Designing an antibody Fv against Penicillium profilin

Target, profilin from Penicillium: MSWQGWVDQTLVGSTKIDKAAIFSAAGDALLATSAGFNVQQGEVQCILRGFEDSIPLYSGGLYVAGEKLMVTKADDQSIFAEKGKEGVCVVRSSQSIVIAHYPETVQPREAASIVGQLANYLTSIGY

Starting Fv, numbered sequentially along each chain: VH: EVQLVESGGGLVQPGRSLRLSCTTSGFTSTFTRDSWFRQAPGKGLEWVGFIKSIEGDGTAEYAAFVKGRFTISRDDSRSIAYLQMTSLKPEDTAVYYCSRGLVFNFLFEYWGQGTLVTVSS VL: DILMTQTPLSLSVTPGQPASISCKSSQSLLRPGNLIQLYWYLQKPGQSPQLLIYEASNRYSGVPERFSGSGSGTDFTLKIRRVEAEDVGVYYCMQGLQVPLTFGQGTKVEIK

Folding the sequences together gives this model.
């Protein structure tokens, strides 16, 4: 399986996501990323803590690739955050964390659909 | 621009075989699913089956009414999907459509124009 | 298998008037992430099907704003706010939750 293919061909290639990265479920390994999208290990660890307890995310925001975003929705499987009209969707599968940025020309629901469906599919095939 | 073209339809006698092709151009992902649908004259749409690209997991699924008689395959290097039909029955008479989409959803954005299969003596 | 039931099967509408089509599934179409696996297609006379609405309520690119979808669980509705002559055709709902993929019977929309 090609993790870089999922990033380049399905996420970025959808034209709804302009930057994406996939990490291992534990957040300790970068599996793939689009060019120039530099999500830091510390940011992923905050995401993981936010899946367990979302309250600090709502008050302190979410940092992704050095940018602070305001969290709009978070639960144990997904975190959605916005900065103006652009934003980030973070969704976990059984073996991965999918992190996707959408530009201001894309509605949040469009991005959520792509990322959520991919995460569901990865889980269905064991990832 | 994504284009799909079905071909290979025609008149065949019951019990015979026919292979349909679906040629896709303009689709950029290799994580794809090619799906076949059919529509008997004056009737509604009916799902026939699909096959996923190798990168997707290479598996196929079929509707019960065609299982064992129809086989879906693909040639990823040529961007062609095939529907091999055997033991054809008059009730298989329909326009056959193909649709290509991403492997992780059932979003059928792109459809071909269809190819007519008529199974008759 | 998930049974998809459309009503009405035929609908005659005066131009400019609203139209409403119901689709009921035999089980919930909800997938994790609040993703509803219900799709609407239009097949105009002599044409291939075209996607109108995905995931119950999202208009596909290029679809006029007069089309809207709603519903959750097992009950779904497609509405056309003001029917135009180009809206004539057969409308199908489809579930994408599980194989076999299944369609409603179709609703033929005609201009009176």
């Amino acid at each position: 399986m090609s993790w870089q293919g999922w990033v380049d061909q399905t996420l970025v290639g959808s034209t709804k996501i302009d930057k994406a990265a996939i990490f291992s479920a534990a957040g300790d390994a970068l599996l793939a990323t689009s060019a120039g999208f530099n999500v830091q290990q510390g940011e992923v660890q905050c995401i993981l803590r936010g899946f367990e307890d979302s309250i600090p995310l709502y008050s302190g925001g979410l940092y992704v690739a050095g940018e602070k975003l305001m969290v709009t929705k978070a639960d144990d499987q997904s975190i959605f955050a916005e900065k103006g009209k652009e934003g980030v969707c973070v969704v976990r599968s059984s073996q991965s964390i999918v992190i996707a940025h959408y530009p201001e020309t894309v509605q949040p629901r469009e991005a959520a659909s792509i990322v959520g469906q991919l995460a569901n599919y990865l889980t269905s095939i064991g990832y | 621009e994504v284009q799909l073209v079905e071909s290979g339809g025609g008149l065949v006698q019951p019990g015979r075989s026919l292979r349909l092709s679906c040629t896709t151009s303009g689709f950029t992902s290799t994580f794809t699913r090619d799906s076949w649908f059919r529509q008997a004259p004056g009737k509604g749409l009916e799902w026939v089956g699909f096959i996923k690209s190798i990168e997707g997991d290479g598996t196929a699924e079929y509707a019960a009414f065609v299982k064992g008689r129809f086989t879906i395959s693909r040639d990823d290097s040529r961007s062609i999907a095939y529907l091999q039909m055997t033991s054809l029955k008059p009730e298989d008479t329909a326009v056959y459509y193909c649709s290509r989409g991403l492997v992780f959803n059932f979003l059928f954005e792109y459809w071909g124009q269809g190819t007519l299969v008529t199974v008759s003596s | 298998d998930i049974l998809m039931t459309q009503t009405p099967l035929s609908l005659s509408v005066t131009p400019g008037q609203p139209a409403s089509i119901s689709c009921k599934s035999s089980q919930s179409l909800l997938r994790p992430g609040n993703l509803i696996q219900l799709y609407w297609y239009l097949q105009k006379p002599g044409q291939s099907p075209q996607l109108l609405i995905y995931e119950a309520s999202n208009r596909y690119s290029g679809v006029p704003e007069r089309f809207s979808g709603s519903g959750s669980g097992t009950d779904f509705t497609l509405k056309i706010r003001r029917v135009e002559a180009e809206d004539v055709g057969v409308y199908y709902c489809m579930q994408g939750l599980q194989v076999p993929l299944t369609f409603g019977q179709g609703t033929k929309v005609e201009i009176k």

Every structure described here, and every gain, loss or lack of change in binding, is a computational estimate and not a measurement.

1. Q: What happens with VH F31→W in CDR-H1 and VL N58→S in CDR-L2? A: Predicted affinity is far lower, so the starting Fv remains the working design. VH F31 rests against G5, W6, Q9 and T10 of profilin's N-terminal helix, and VL N58 hydrogen-bonds to target R109. Tryptophan may be too bulky or serine too short, but the mutant cannot be placed reliably on the target, and neither mutation can be singled out.

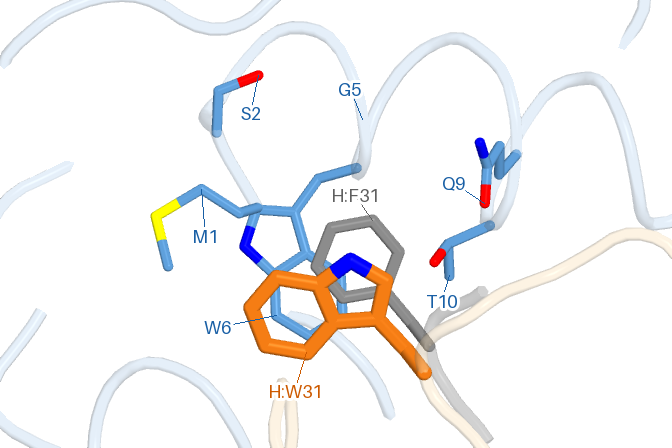
VH F31→W near target W6, Q9 and T10, with the old side chain gray, the new one orange and target residues blue. Throughout, dashed lines are the polar contacts of just the one model drawn; the text counts only contacts that most of the models share.

2. Q: How does VL R31→H in CDR-L1 fare? A: It is predicted to impair binding severely and is dropped. The arginine hydrogen-bonds to Q117 and lies against N120 on profilin's C-terminal helix. The shorter, usually neutral histidine may lack the reach to do this, though there is no dependable model of the mutant complex to check.

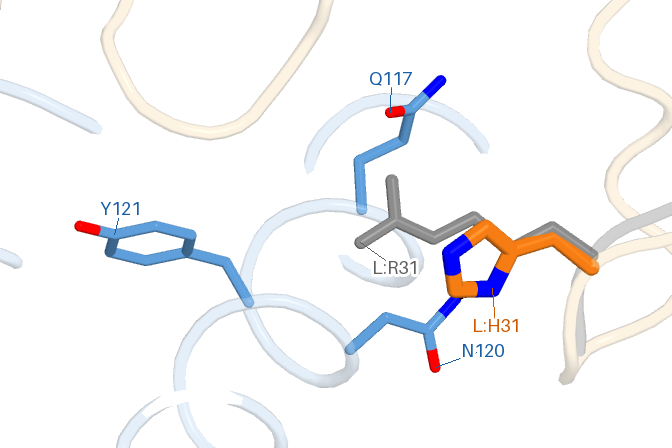
VL R31→H beside target Q117, N120 and Y121.

3. Q: What does VH F31→Y do? A: It is predicted to stabilize the complex greatly and enters the working design. The ring keeps its contacts with target G5, W6, Q9 and T10, and a hydrogen bond forms to the backbone of target S2. Tyrosine differs from phenylalanine only by a hydroxyl, so the gain probably comes from adding a polar anchor while preserving the packing.

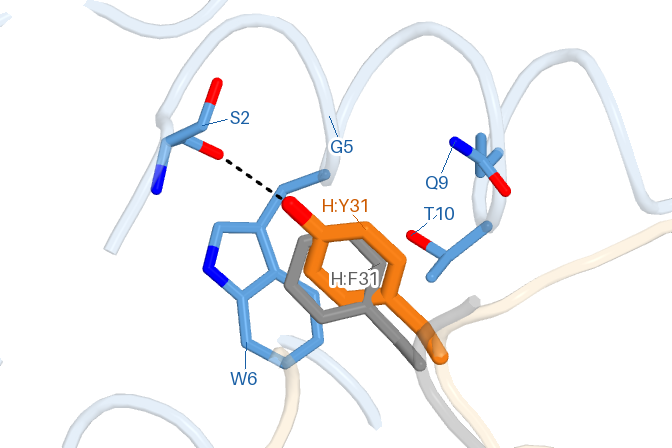
VH F31→Y with target S2, G5, W6, Q9 and T10.

4. Q: What follows from VH R33→Q in CDR-H1? A: The predicted effect is strongly negative, and arginine stays. It only grazes target Y121, while glutamine makes no lasting contact. Nearby, however, VH S29 loses its hydrogen bond to the backbone of target Q9, and VH Y31 loses contact with target T10. This suggests that the arginine helps hold the loop in position.

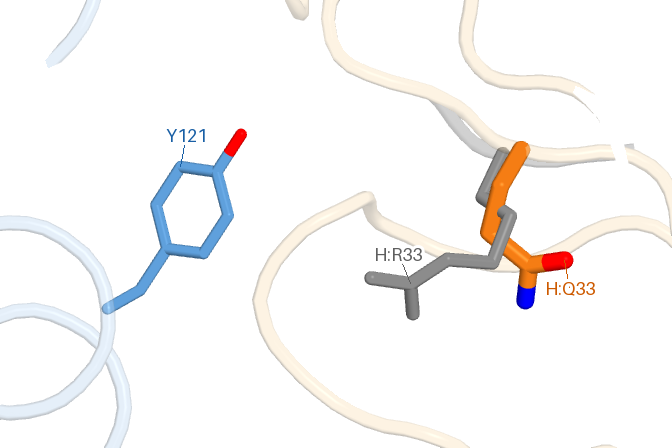
VH R33→Q near target Y121.

5. Q: What about VL P32→S together with VL G33→F in CDR-L1? A: Predicted affinity is higher, and both are carried forward. Serine retains the hydrogen bond from its own backbone to target N120. Where glycine had no steady partner, phenylalanine lies against target Q77, S78, V91, G116, A119 and N120, spanning the C-terminal helix and nearby strands. Covering this patch plausibly outweighs the loss of the bond from VL R31 to target Q117, although the two mutations are not tested separately.

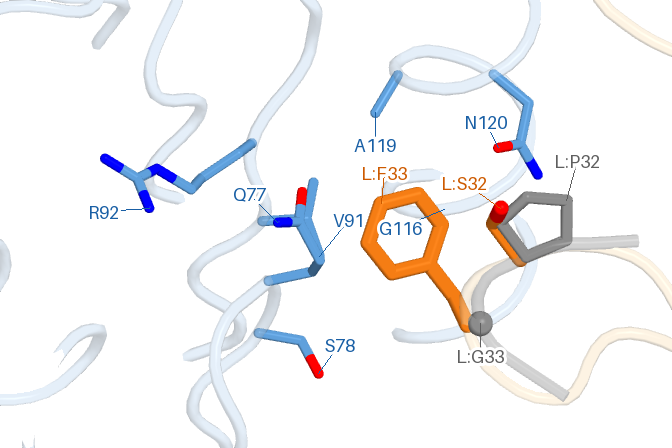
VL P32→S and VL G33→F with target Q77, S78, V91, G116, A119 and N120.

6. Q: How do VH S29→K in CDR-H1 and VL R31→W act together? A: They are expected to reduce affinity sharply, and neither is kept. Lysine trades serine's hydrogen bond to the backbone of target Q9 for one to that of G13. Tryptophan still touches target N120 but lacks the bond that arginine now makes to its backbone. The bond from VL Q37 to target Q117 also goes, as do the contacts of VH Y31 with target T10 and VH F104 with target I114. Either mutation could be responsible.

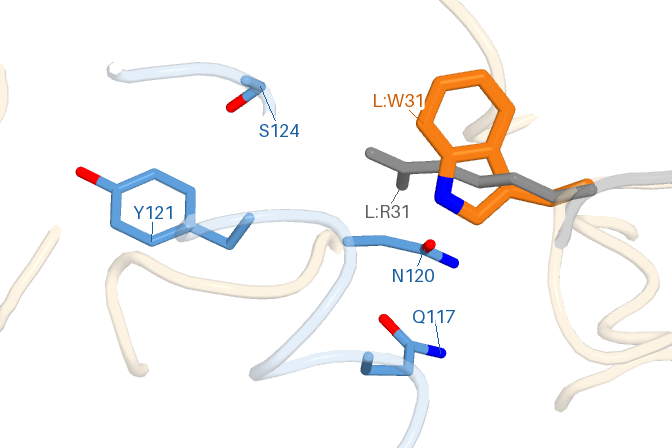
VL R31→W beside target Q117, N120, Y121 and S124.

7. Q: What is the effect of VH Y31→K? A: It is predicted to destabilize the complex, so tyrosine remains. Lysine still meets target G5 and W6, but gives up Q9, T10 and the hydrogen bond to S2. A narrow, flexible chain seems a poor substitute for a flat ring on this helix face.

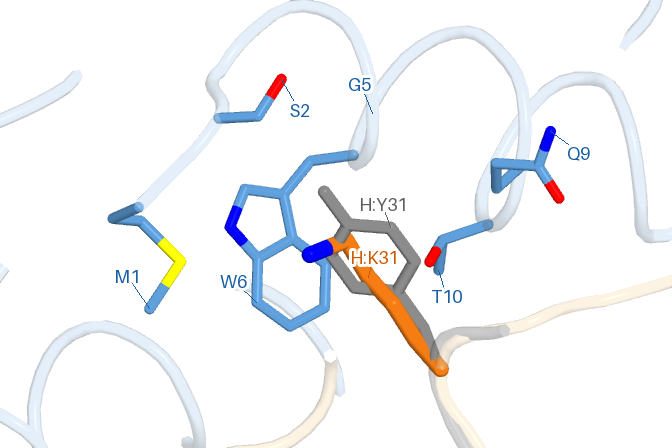
VH Y31→K with target S2, G5, W6, Q9 and T10.

8. Q: What comes of VH G56→V in CDR-H2? A: It is predicted to improve binding and joins the working design. The hydrogen bond from the glycine backbone to target Y121 is lost, and valine only brushes target M1 and Y121. The gains appear elsewhere: VH Y31 reaches target M1, VH E55 forms a backbone-to-backbone hydrogen bond with that same residue, and VH L102 meets target S14. Valine restricts the backbone more than glycine does and may favor a loop shape that seats its neighbors better.

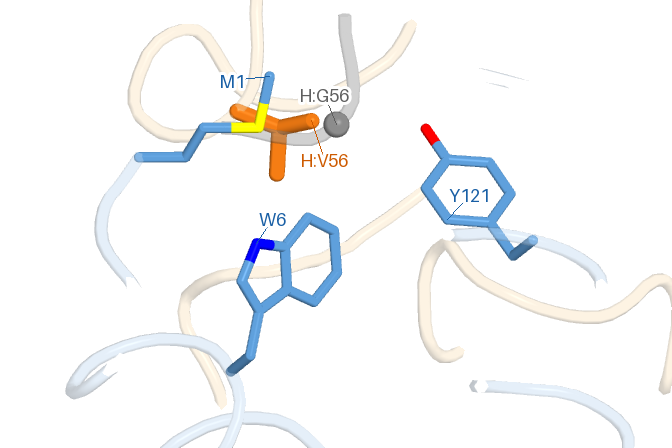
VH G56→V near target M1, W6 and Y121.

9. Q: How does the design respond to VL S32→L? A: Predicted affinity is about the same, and serine stays. The hydrogen bond to target N120 persists. It comes from the binder's backbone, which probably explains why leucine can stand in for serine.

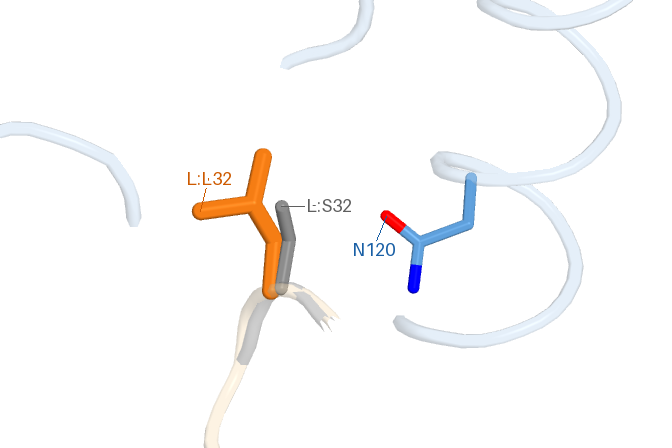
VL S32→L beside target N120.

10. Q: And VH S29→T? A: The predicted effect is roughly neutral, leaving the working design unchanged. Threonine, with its extra methyl group, touches target Q9 and G13 but lacks serine's hydrogen bond to the Q9 backbone. The gain and the loss may cancel.

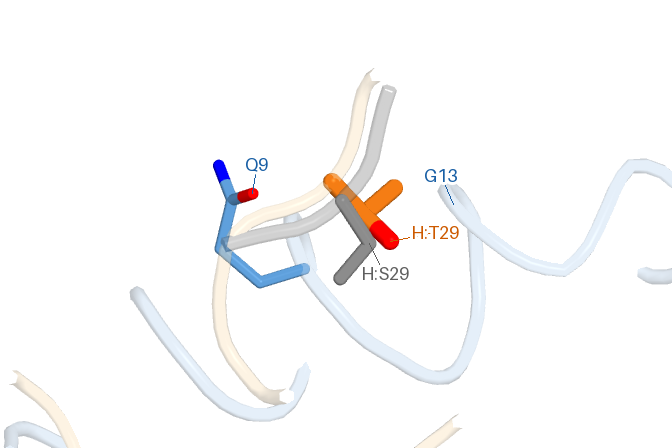
VH S29→T with target Q9 and G13.

11. Q: What does VL S57→N in CDR-L2 do? A: It is expected to leave affinity essentially unchanged and is not adopted. Serine makes only glancing contact with target R109, and asparagine finds no regular partner, so little appears to be at stake for either.

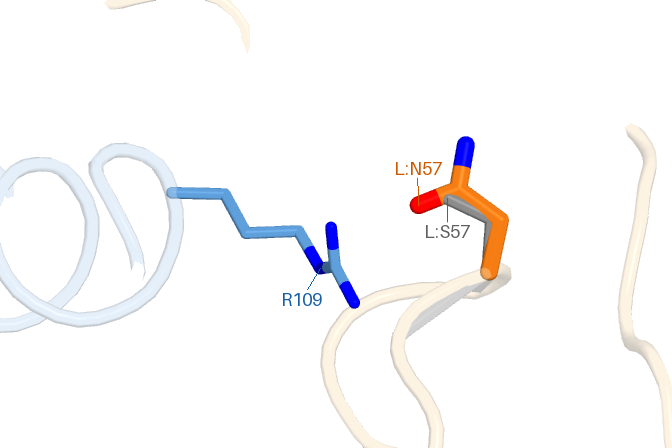
VL S57→N near target R109.

12. Q: What happens with VL R31→Y and VL L35→Y, both in CDR-L1? A: The pair is predicted to destabilize the complex greatly and is discarded. VL Y31 touches target N120 without arginine's bond to its backbone. VL Y35 keeps leucine's contact with target G116 and bonds to the backbone of A112, but leaves Q117. In addition, VL F33 loses target S78 and A119, and VH K52 loses its hydrogen bond to target Y121. Two more rings may crowd the loop against the helix, though their separate effects are unknown.

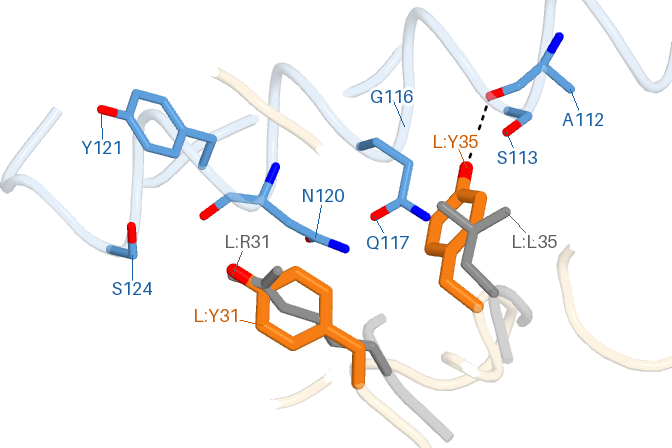
VL R31→Y and VL L35→Y with target A112, G116, Q117, N120 and Y121.

13. Q: How does VL N34→D in CDR-L1 fare? A: Predicted binding hardly changes, and asparagine is retained. Aspartate forms a salt bridge with target K73, where asparagine had no persistent contact. Charged groups must shed some water to pair up, and that cost may offset the attraction here.

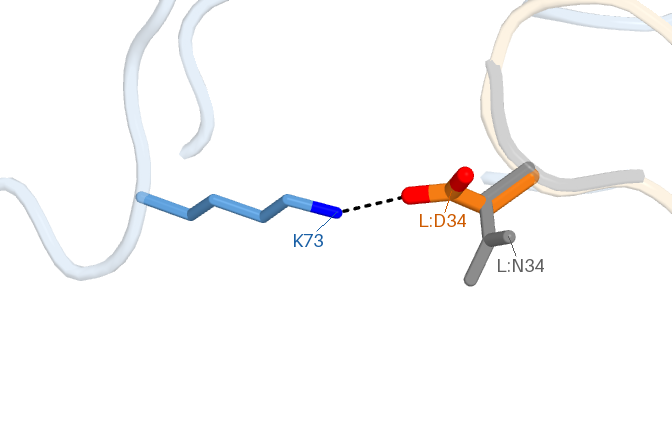
VL N34→D beside target K73.

14. Q: What is the effect of VL S32→Y? A: Predicted affinity is much lower, so serine stays. In place of the backbone bond to target N120, tyrosine bonds to target T123 and the R92 backbone and covers Q77, V91, G116, A119 and N120, largely the patch that VL F33 occupies. VL F33 picks up target F80, C89 and A112, and the Fv shifts on profilin. Across the interface, VH S29 and VH Y31 lose their bonds to the backbones of target Q9 and S2, and VH Y31 leaves target T10. The two VL rings probably compete for one site, pulling VH out of position.

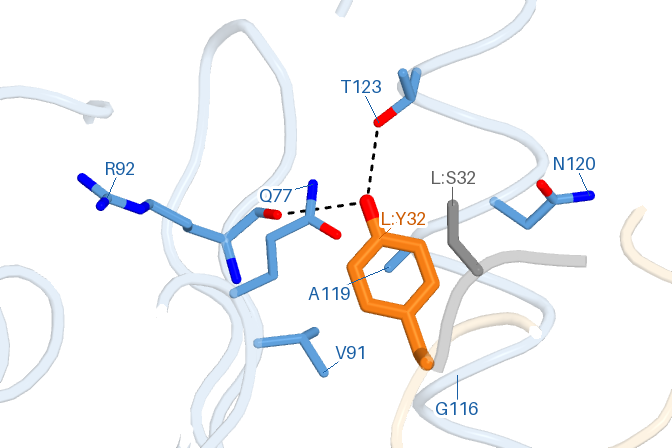
VL S32→Y with target Q77, V91, R92, G116, A119, N120 and T123.

15. Q: What follows from the framework mutation VL Y54→K? A: The predicted effect is about neutral, and the mutation is not kept. Tyrosine skims target E110 and S113, whereas lysine forms a salt bridge with E110, which also gains a hydrogen bond from VL N58. As in trial 13, the new polar contacts may do little more than replace those with water.

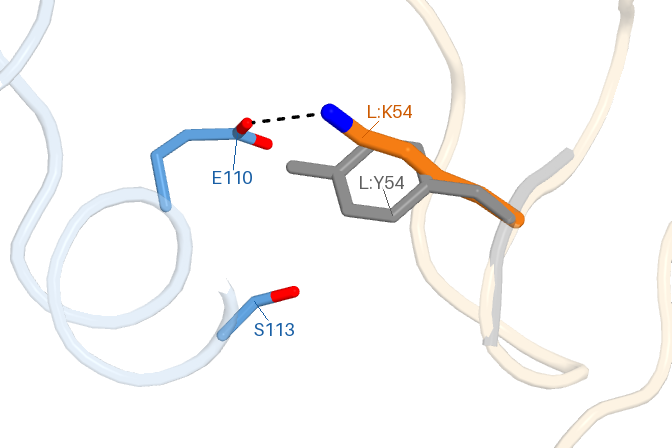
VL Y54→K near target E110 and S113.

16. Q: What if VH Y31→F and VH V56→G restore two starting residues? A: The combination is predicted to impair binding, so tyrosine and valine remain. Glycine regains its backbone bond to target Y121, but phenylalanine lacks the bond to target S2 and the contact with M1. Also lost are the links from VH K52 to target Y121, VH E55 to target M1 and VH L102 to target S14. This agrees with trials 3 and 8, which test the positions separately.

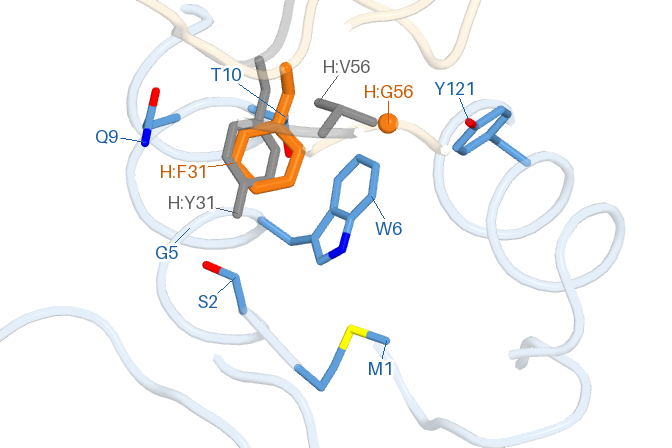
VH Y31→F and VH V56→G with target M1, S2, W6, Q9 and Y121.

The best design overall carries VH F31→Y, VH G56→V, VL P32→S and VL G33→F. Its predicted affinity is far higher than that of the starting Fv, and its interface is modelled with confidence.

Final Fv: VH: EVQLVESGGGLVQPGRSLRLSCTTSGFTSTYTRDSWFRQAPGKGLEWVGFIKSIEVDGTAEYAAFVKGRFTISRDDSRSIAYLQMTSLKPEDTAVYYCSRGLVFNFLFEYWGQGTLVTVSS VL: DILMTQTPLSLSVTPGQPASISCKSSQSLLRSFNLIQLYWYLQKPGQSPQLLIYEASNRYSGVPERFSGSGSGTDFTLKIRRVEAEDVGVYYCMQGLQVPLTFGQGTKVEIK

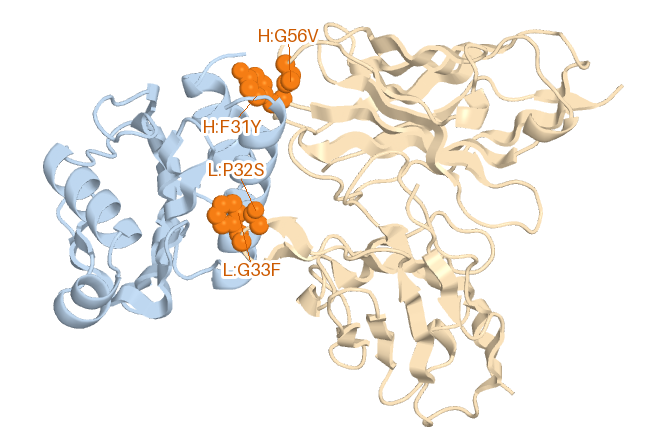
The final complex, with profilin pale blue, the Fv pale orange and side chains that differ from the start as orange spheres.

The predictions favor a binder that holds both of profilin's terminal helices. At the N-terminal helix, tyrosine is the best residue tried at VH 31, combining ring packing with a hydrogen bond to target S2, while the small, polar VH S29 and VH T30 engage target Q9. The hydrophobic VH V103 and VH F104, which no trial varies, bridge the helices through target W6, T10, I114, L118 and Y121. Arginine at VH 33 and valine at VH 56 are favored despite little direct contact, probably as supports for their loops.

Along the C-terminal helix, the favored design has arginine at VL 31, leucine at VL 35 and a single ring, VL F33, over the patch around target V91 and A119. VL 32 contributes through its backbone and accepts serine or leucine. The polar VL Q37, VL E55 and VL N58 supply hydrogen bonds among target Q117, S113 and R109.

The predictions argue against lysine at VH 31, glutamine at VH 33 and tyrosine at VL 32 beside VL F33. Every design with a ring at VL 31 also has much lower predicted affinity, though only histidine is tested alone. Salt bridges to target K73 or E110 bring no clear predicted benefit, and new local contacts are a poor trade when they loosen the hold on the other helix.